Learning what a CREG-like beta-barrel domain wants from a nanobody

The target is the CREG-like beta-barrel domain-containing protein from Bymonadales-order bacteria listed as Bradymonadales.

Target sequence: MVECEKESGELEELRSEARALLKEARTGVLATLGRAEGTPYASVVDVAGAPKGGDLLLLLSDLAEHTRNLRVDARASVVVADAQGEGEVLERGRASFQGRVESVRGEALEALREHYLRCHPQARGYVGFADFNLYVLRVDRVRFVAGFGRMGWIEGEVWHALTED

Starting nanobody sequence, the first current lead: QVQLQESGGGLVQAGGSLRLSCAAAGRTSSINYAGWFRQAPGKEREFVGTMRWSGSSTYYADSVKGRFIISRDNAKNTVYLQMNSLKPEDTAVYYCAAWVFNKALDQELLYWGQGTQVTVSS

The structures and binding effects described here are all computed; none has been measured in a laboratory.

1. Does the combined substitution W99S, D106W and E108F, all in the binder's CDR3, strengthen how the binder holds onto the target? Result: No, binding is predicted to get much weaker, and the starting design remains the current lead. In that design, the binder's W99 lies against the target's G125 and Y126, and E108 rests on F132. D106 hydrogen-bonds to the side chains of Y41 and H66 and to the backbone of E65 and H66. With the substitutions, the model no longer settles on a reliable placement. A likely reason is that tryptophan cannot replace the charged, hydrogen-bonding D106, but the trial does not separate the three changes.

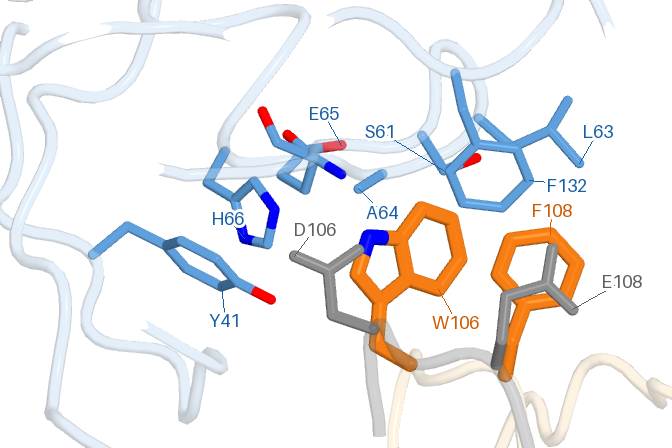
Close-up of D106W and E108F laid onto the earlier design's pose, with the old side chains gray, the new ones orange and target residues including Y41, E65, H66 and F132 blue. Only one of the repeated predictions is pictured each time, with dashes for its possible hydrogen bonds; only those that persist from model to model count as bonds in the text.

2. Is there any binding benefit from N32F, in the binder's CDR1? Result: None. It's a predicted liability, and a large one, so the current lead is unchanged. N32 makes only slight contact with the target's L63, so little is lost by removing it. Even so, the variant has no dependable modelled pose. Phenylalanine is larger and greasier than asparagine, and perhaps this spot cannot accommodate it, but the contacts themselves don't explain so large a drop.

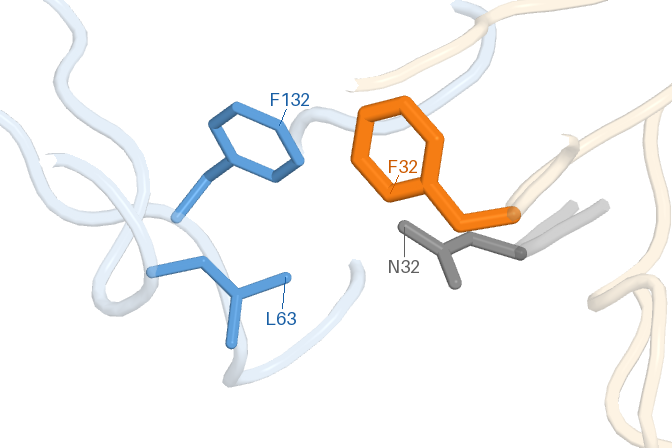
Close-up of N32F in the binder, with the target's L63 and F132 drawn.

3. Is binding to the target enhanced by the F101I and L110F variant, which changes both ends of the binder's CDR3 contact surface? Result: No, it is predicted to be strongly diminished, and the current lead stays in place. F101 sits against the target's L63 and A64, while L110 rests on Q122. Neither contact can be traced in the variant, because its predicted placement is unreliable. Isoleucine is still greasy but lacks the flat aromatic ring of F101, which may matter here. The larger ring at 110 could equally be the problem, as the two substitutions are tested together.

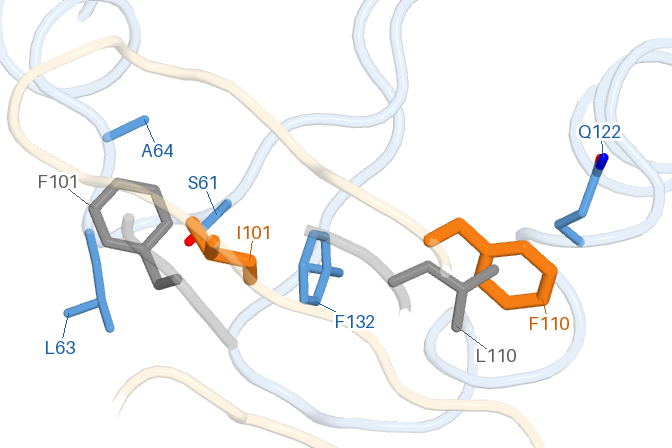
Close-up of F101I and L110F in the binder, with target residues L63, A64 and Q122 among those drawn.

4. If the Y59I variant were made, in the binder's CDR2, would it lose grip on the target? Result: No, its grip is expected to stay about the same, and the current lead is kept. The side chain of Y59 hydrogen-bonds to the backbone of the target's R124, Y126, V127 and G128, and lies against R124, G128 and F129. Isoleucine has no polar group to make those hydrogen bonds, and keeps only the contacts with G128 and F129. The contacts alone would suggest a loss, so they don't explain why the prediction barely moves.

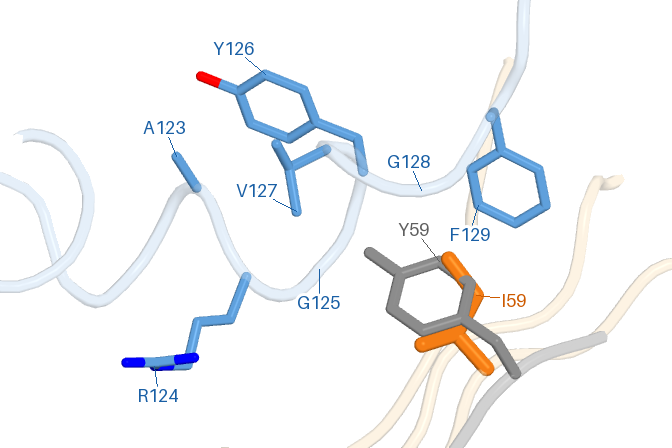
Close-up of Y59I in the binder, with target residues R124, Y126, V127, G128 and F129 among those drawn.

5. Does the combined substitution Y33F in CDR1 with W99F and Q107R in CDR3 strengthen how the binder holds onto the target? Result: Yes, it is predicted to strengthen binding plainly, and this variant becomes the current lead. F33 gives up the hydrogen bond that Y33 made to the target's D131, but still lies against Y126, F129 and F132. F99 keeps the contacts with G125 and Y126. Q107 only grazed V44, whereas R107 forms a salt bridge with D46. That new pairing of opposite charges is a plausible source of the gain, though the trial cannot assign credit. Some CDR2 contacts are lost along the way: T50 with F129, and the hydrogen bonds from Y59 to the backbone of R124 and Y126.

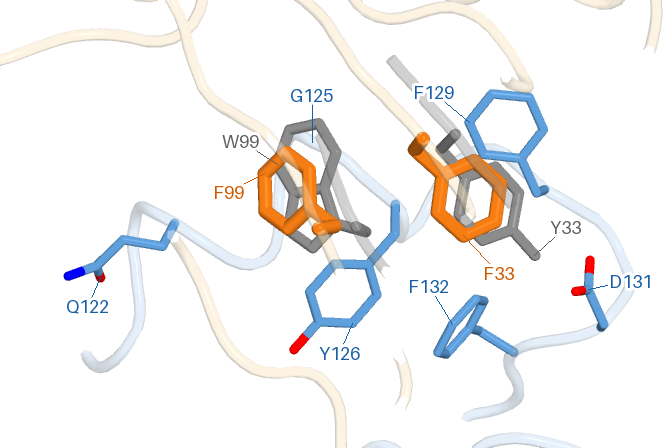
Close-up of Y33F and W99F in the binder, with target residues G125, Y126, F129, D131 and F132 among those drawn.

6. Is there any binding benefit from F33N in CDR1, T58N in CDR2 and F101V in CDR3, made together? Result: None. The set is a predicted liability, and a severe one, so the current lead holds. Before the change, the binder's F33 lies against the target's Y126, F129 and F132, F101 covers L63 and A64, and T58 has only a faint contact with F129. The variant yields no trustworthy pose. Asparagine is polar and valine is small, so both larger contacts probably lose greasy surface, but the blame cannot be divided among the substitutions.

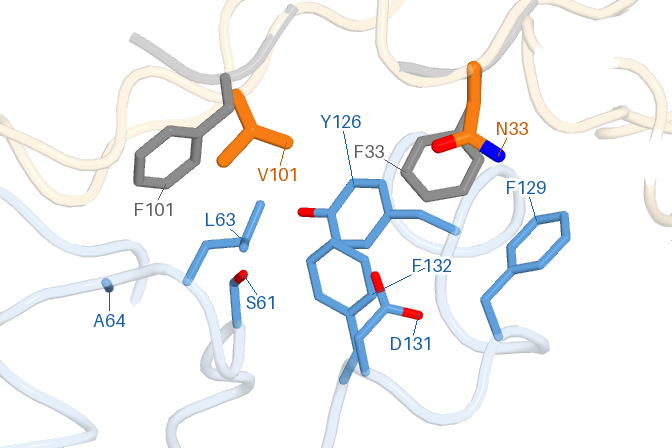
Close-up of F33N and F101V laid onto the earlier design's pose, with target residues L63, A64, Y126, F129 and F132 among those drawn.

7. Is binding to the target enhanced by the Y59H, F99M and D106L variant, with one change in CDR2 and two in CDR3? Result: No, it is predicted to be greatly diminished, and the current lead remains. The binder's Y59 touches the target's V127, G128 and F129, and F99 touches G125 and Y126. D106 hydrogen-bonds to Y41, to H66 and to the backbone of E65 and H66. The model cannot place the variant with any certainty. Leucine carries no charge and cannot form hydrogen bonds through its side chain, which probably hurts at 106, but the other substitutions may contribute.

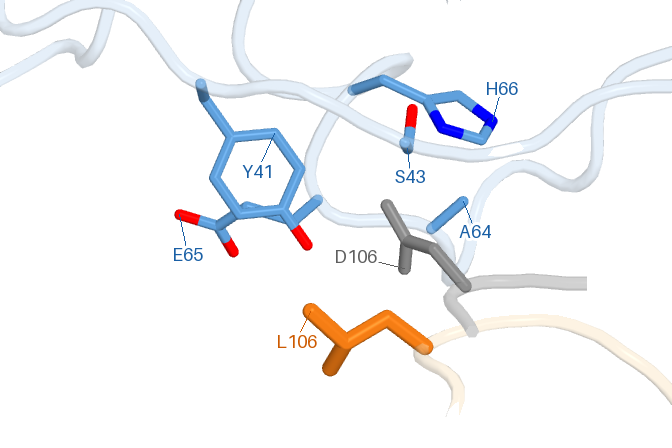
Close-up of D106L in the binder, with target residues Y41, A64, E65 and H66 among those drawn.

8. If the A104E variant were made, in the binder's CDR3, would it lose grip on the target? Result: No, its grip is predicted to stay about the same, and the current lead is not replaced. A104 has no lasting contact with the target, and neither does E104. Adding a negative charge there seems to matter little, presumably because the side chain has no target partner to attract or repel.

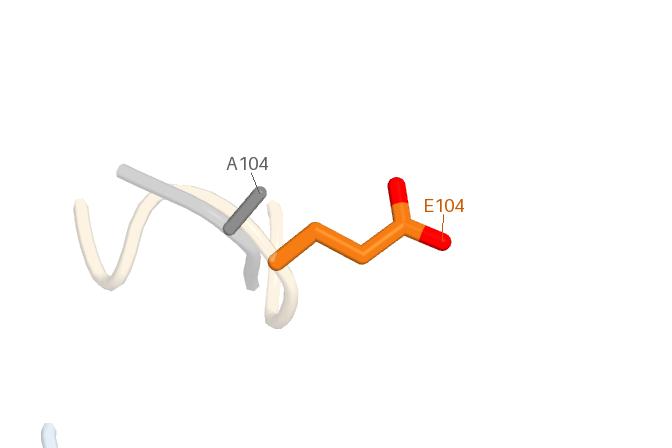
Close-up of A104E in the binder, where no target residue is close enough to be drawn.

9. Does L110D, near the end of the binder's CDR3, strengthen how the binder holds onto the target? Result: Yes, binding is predicted to be plainly stronger, and L110D is carried forward in the current lead. Both the old leucine and the new aspartate rest against the target's Q122. The likely advantage is polarity, since a charged side chain suits a polar glutamine better than a greasy one does. Nearby, the binder's framework residue F37 also gains contact with the target's G125.

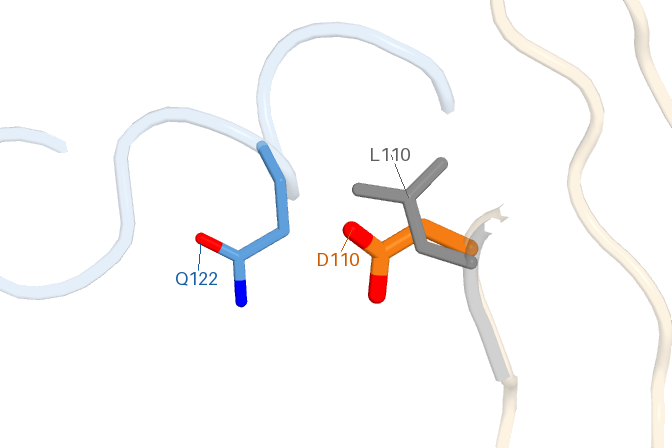
Close-up of L110D in the binder, with the target's Q122 drawn.

10. Is there any binding benefit from D106Y made together with D110L, which restores the earlier leucine at 110? Result: None. The pair is a predicted liability, with a large loss, and the current lead stands. Y106 still lies against the target's A64, E65 and H66, but the hydrogen bonds of D106 to Y41, to H66 and to the backbone of E65 and H66 are gone. L110 still touches Q122. Elsewhere, F37 loses G125, and F101 loses L63 and A64. Losing the small, charged aspartate at 106 is a probable cause, although undoing the change at 110 may add to the damage.

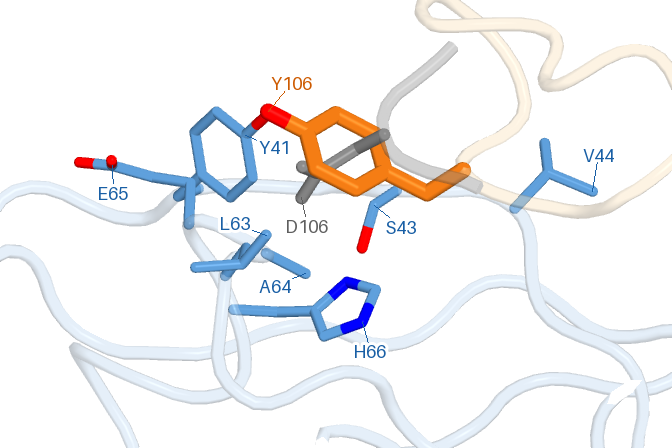
Close-up of D106Y in the binder, with target residues Y41, A64, E65 and H66 among those drawn.

11. Is binding to the target enhanced by the F99W variant, in the binder's CDR3? Result: No, it is predicted to be essentially unaltered, so F99 stays in the current lead. F99 lies against the target's Q122, G125 and Y126, and W99 keeps G125 and Y126 while losing Q122. Both side chains are large and aromatic, which probably explains why either one serves here.

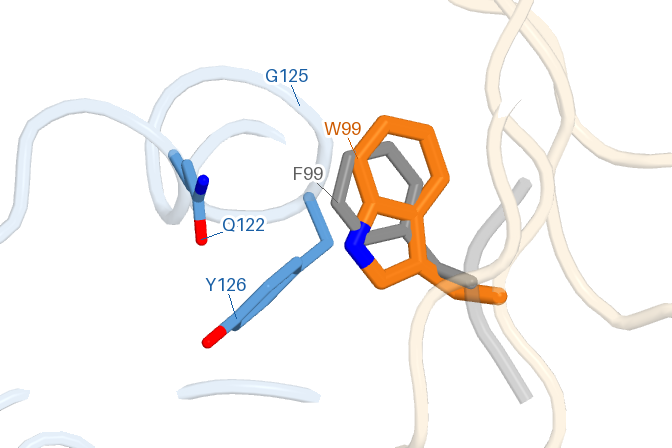
Close-up of F99W in the binder, with the target's Q122, G125 and Y126 drawn.

12. If the R52Q variant were made, in the binder's CDR2, would it lose grip on the target? Result: Yes, its grip is predicted to loosen severely, and the current lead keeps R52. The arginine lies against the target's F129 and forms a salt bridge with D131. Glutamine retains the contact with F129, but it is uncharged and cannot form the salt bridge. As this is a single substitution, the lost charge pairing is the likeliest reason.

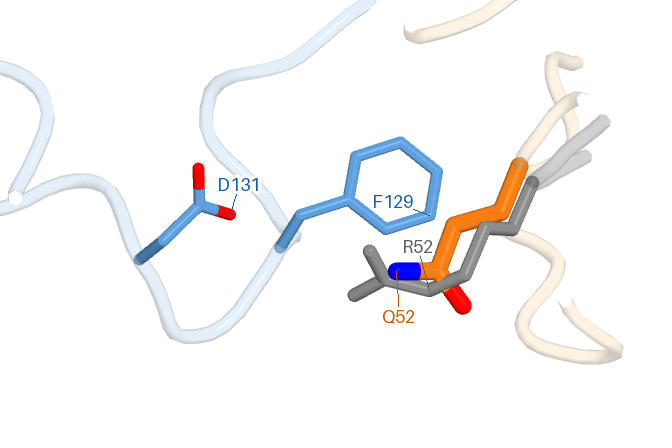
Close-up of R52Q in the binder, with the target's F129 and D131 drawn.

13. Does T50V, in the binder's CDR2, strengthen how the binder holds onto the target? Result: No, binding is predicted to get far weaker, and the current lead retains T50. The threonine side chain hydrogen-bonds to the backbone of the target's G125 and touches both G125 and F129. Valine is close to threonine in size but has no hydroxyl group, so the missing hydrogen bond is the probable cause. The variant's pose is too uncertain to show which contacts survive.

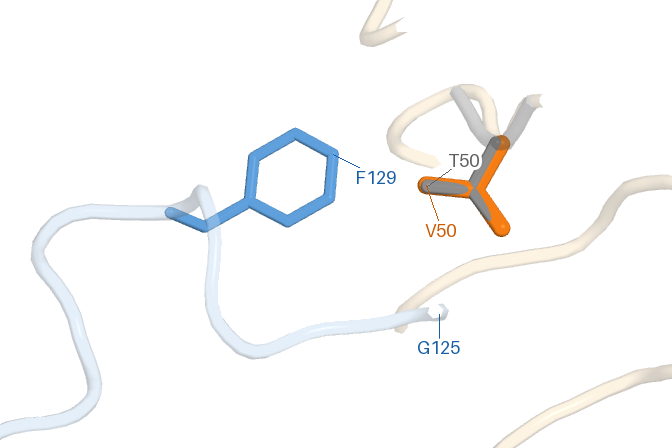
Close-up of T50V laid onto the earlier design's pose, with the target's G125 and F129 drawn.

14. Is there any binding benefit from S57D in CDR2 together with L105E in CDR3? Result: No benefit and no harm are predicted, and the current lead is unchanged. The binder's S57 only brushes the target's F129, while D57 makes a fuller contact with it. L105 has a marginal contact with V44 that E105 gives up. These are small changes at the edge of the interface, which fits the flat result, though opposing effects could also cancel out.

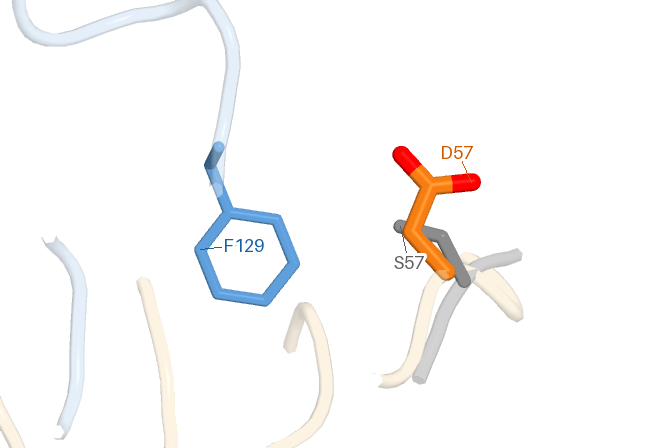
Close-up of S57D in the binder, with the target's F129 drawn.

15. Is binding to the target enhanced by the G55S and E108I variant, with one change in CDR2 and one in CDR3? Result: Yes, it is predicted to be plainly enhanced, and both substitutions enter the current lead. Position 55 has no steady contact with the target before or after. At 108, glutamate and isoleucine both lie against the target's Y126 and F132, but greasy isoleucine is probably the better match for those aromatic rings. R107 also gains a hydrogen bond to the backbone of V44. The contacts point towards E108I, but G55S is not tested separately.

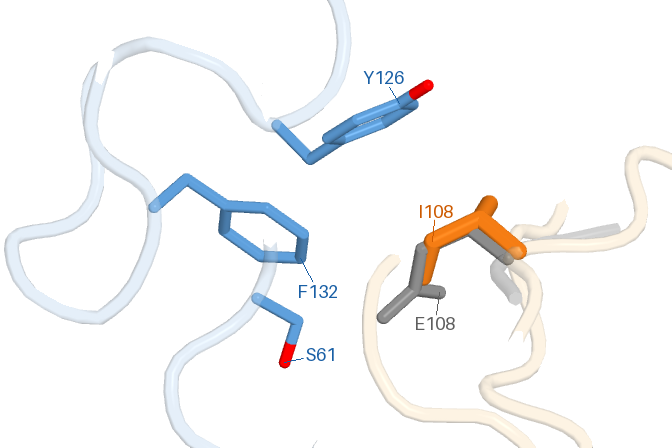
Close-up of E108I in the binder, with the target's S61, Y126 and F132 drawn.

16. If the Y59W variant were made, in the binder's CDR2, would it lose grip on the target? Result: Yes, its grip is predicted to loosen plainly, and Y59 stays in the current lead. In this lead, Y59 hydrogen-bonds to the backbone of the target's R124, Y126, V127 and G128. W59 makes none of those bonds, and keeps contact with G128 and F129 but not R124. R107 also loses its hydrogen bond to the backbone of V44. Y59I sheds the same bonds from Y59 in trial 4 without a predicted cost, so their loss alone is not a full explanation.

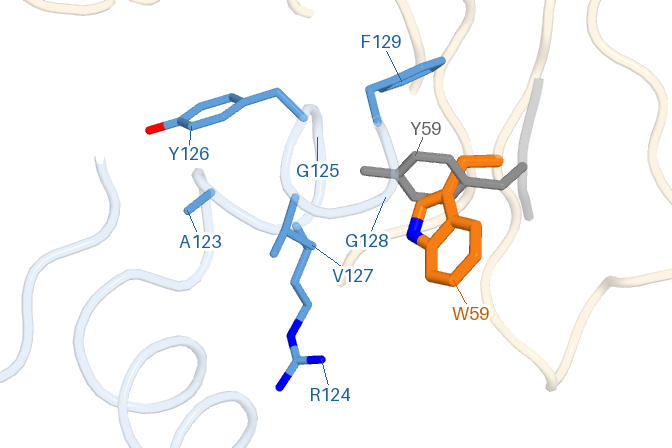
Close-up of Y59W in the binder, with target residues R124, Y126, V127, G128 and F129 among those drawn.

17. Does the combined substitution R52Y and Y59E in CDR2 with R107L in CDR3 strengthen how the binder holds onto the target? Result: No, binding is predicted to get far weaker, and the current lead is retained. Y52 still touches the target's F129 and hydrogen-bonds to D131, but the salt bridge is lost. E59 keeps G128 and F129 without the backbone hydrogen bonds. L107 touches V44 but cannot pair with D46, and T50 loses F129. Removing two positive charges that face target aspartates is a likely reason, though the share of each substitution is unknown.

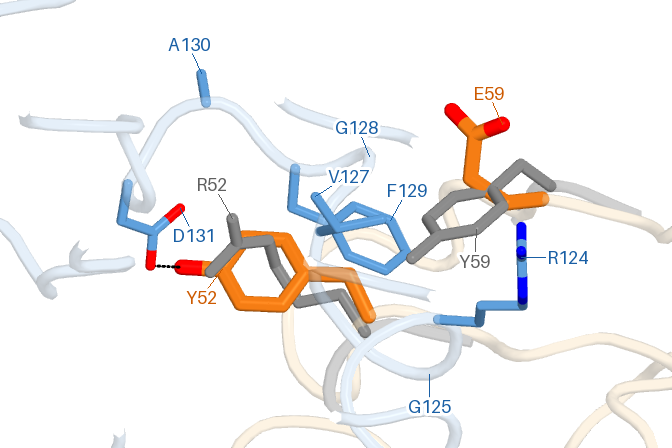
Close-up of R52Y and Y59E in the binder, with target residues R124, G128, F129 and D131 among those drawn.

18. Is there any binding benefit from F33L in CDR1 together with T50L in CDR2? Result: None. The pair is a predicted liability, and a large one, so the current lead is kept. F33 lies against the target's Y126, F129 and F132, and T50 hydrogen-bonds to the backbone of G125 while touching G125 and F129. No dependable placement emerges for the variant. Leucine cannot make the hydrogen bond of T50, a probable factor given the loss seen with T50V, but losing the aromatic ring at 33 may also count.

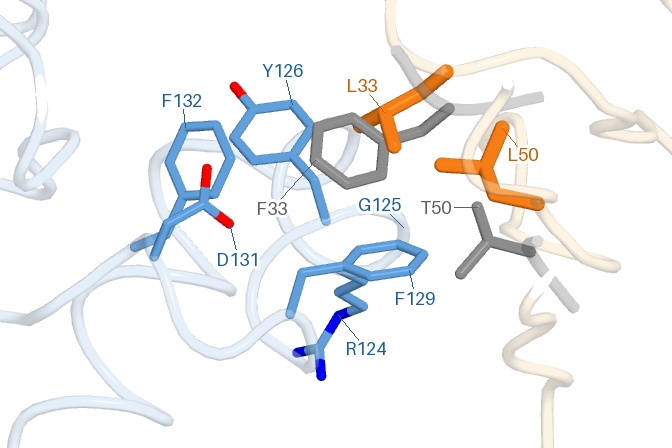
Close-up of F33L and T50L in the binder, with target residues G125, Y126, F129 and F132 among those drawn.

The overall best is the lead set in trial 15. It carries Y33F, G55S, W99F, Q107R, E108I and L110D, and is predicted to bind far better than the starting design.

Final nanobody sequence: QVQLQESGGGLVQAGGSLRLSCAAAGRTSSINFAGWFRQAPGKEREFVGTMRWSSSSTYYADSVKGRFIISRDNAKNTVYLQMNSLKPEDTAVYYCAAFVFNKALDRILDYWGQGTQVTVSS

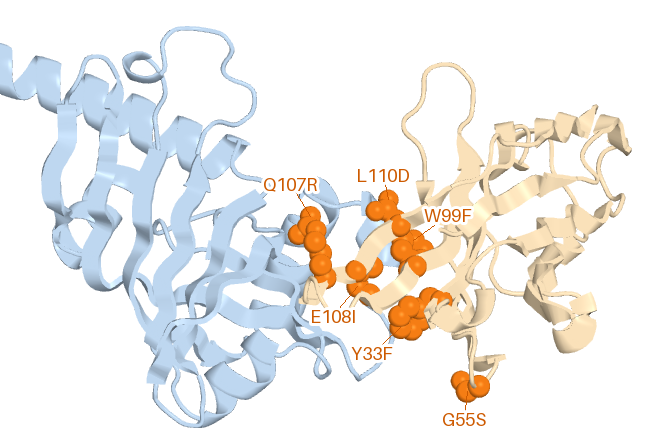
The whole final complex, with the target pale blue, the binder pale orange and the side chains that differ from the start shown as orange spheres.

What this target wants from a binder, as far as the predictions go, is a greasy, aromatic core ringed by well-placed polar and charged contacts. The clearest lessons come from single substitutions. The predictions favor a positive arginine at binder position 52, facing the target's D131, and a threonine at 50, able to hydrogen-bond to the backbone of G125. They favor aspartate over leucine at 110, beside Q122, and accept either phenylalanine or tryptophan at 99, against G125 and Y126. They also advise against phenylalanine at 32.

Other lessons are less certain because the edits came together. Aspartate at 106 looks important for its hydrogen bonds around Y41, E65 and H66, since every trial that replaces it fares far worse, but always alongside other changes. Aromatic residues at 33 and 101 look worth keeping for the same reason, with the same doubt. Arginine at 107, near D46, and isoleucine at 108, against Y126 and F132, both arrive in improved combinations, so their own contributions remain unproven. Tyrosine at 59 is a sensible choice, but its role is unsettled: isoleucine is tolerated in the starting design, while tryptophan is unfavorable in the later lead.

The predictions therefore favor keeping the charge at 52 and the hydroxyl at 50, and avoiding greasy replacements at 106. Positions 104 and, more tentatively, 57 and 105 appear to offer little leverage, so changes there are unlikely to matter much.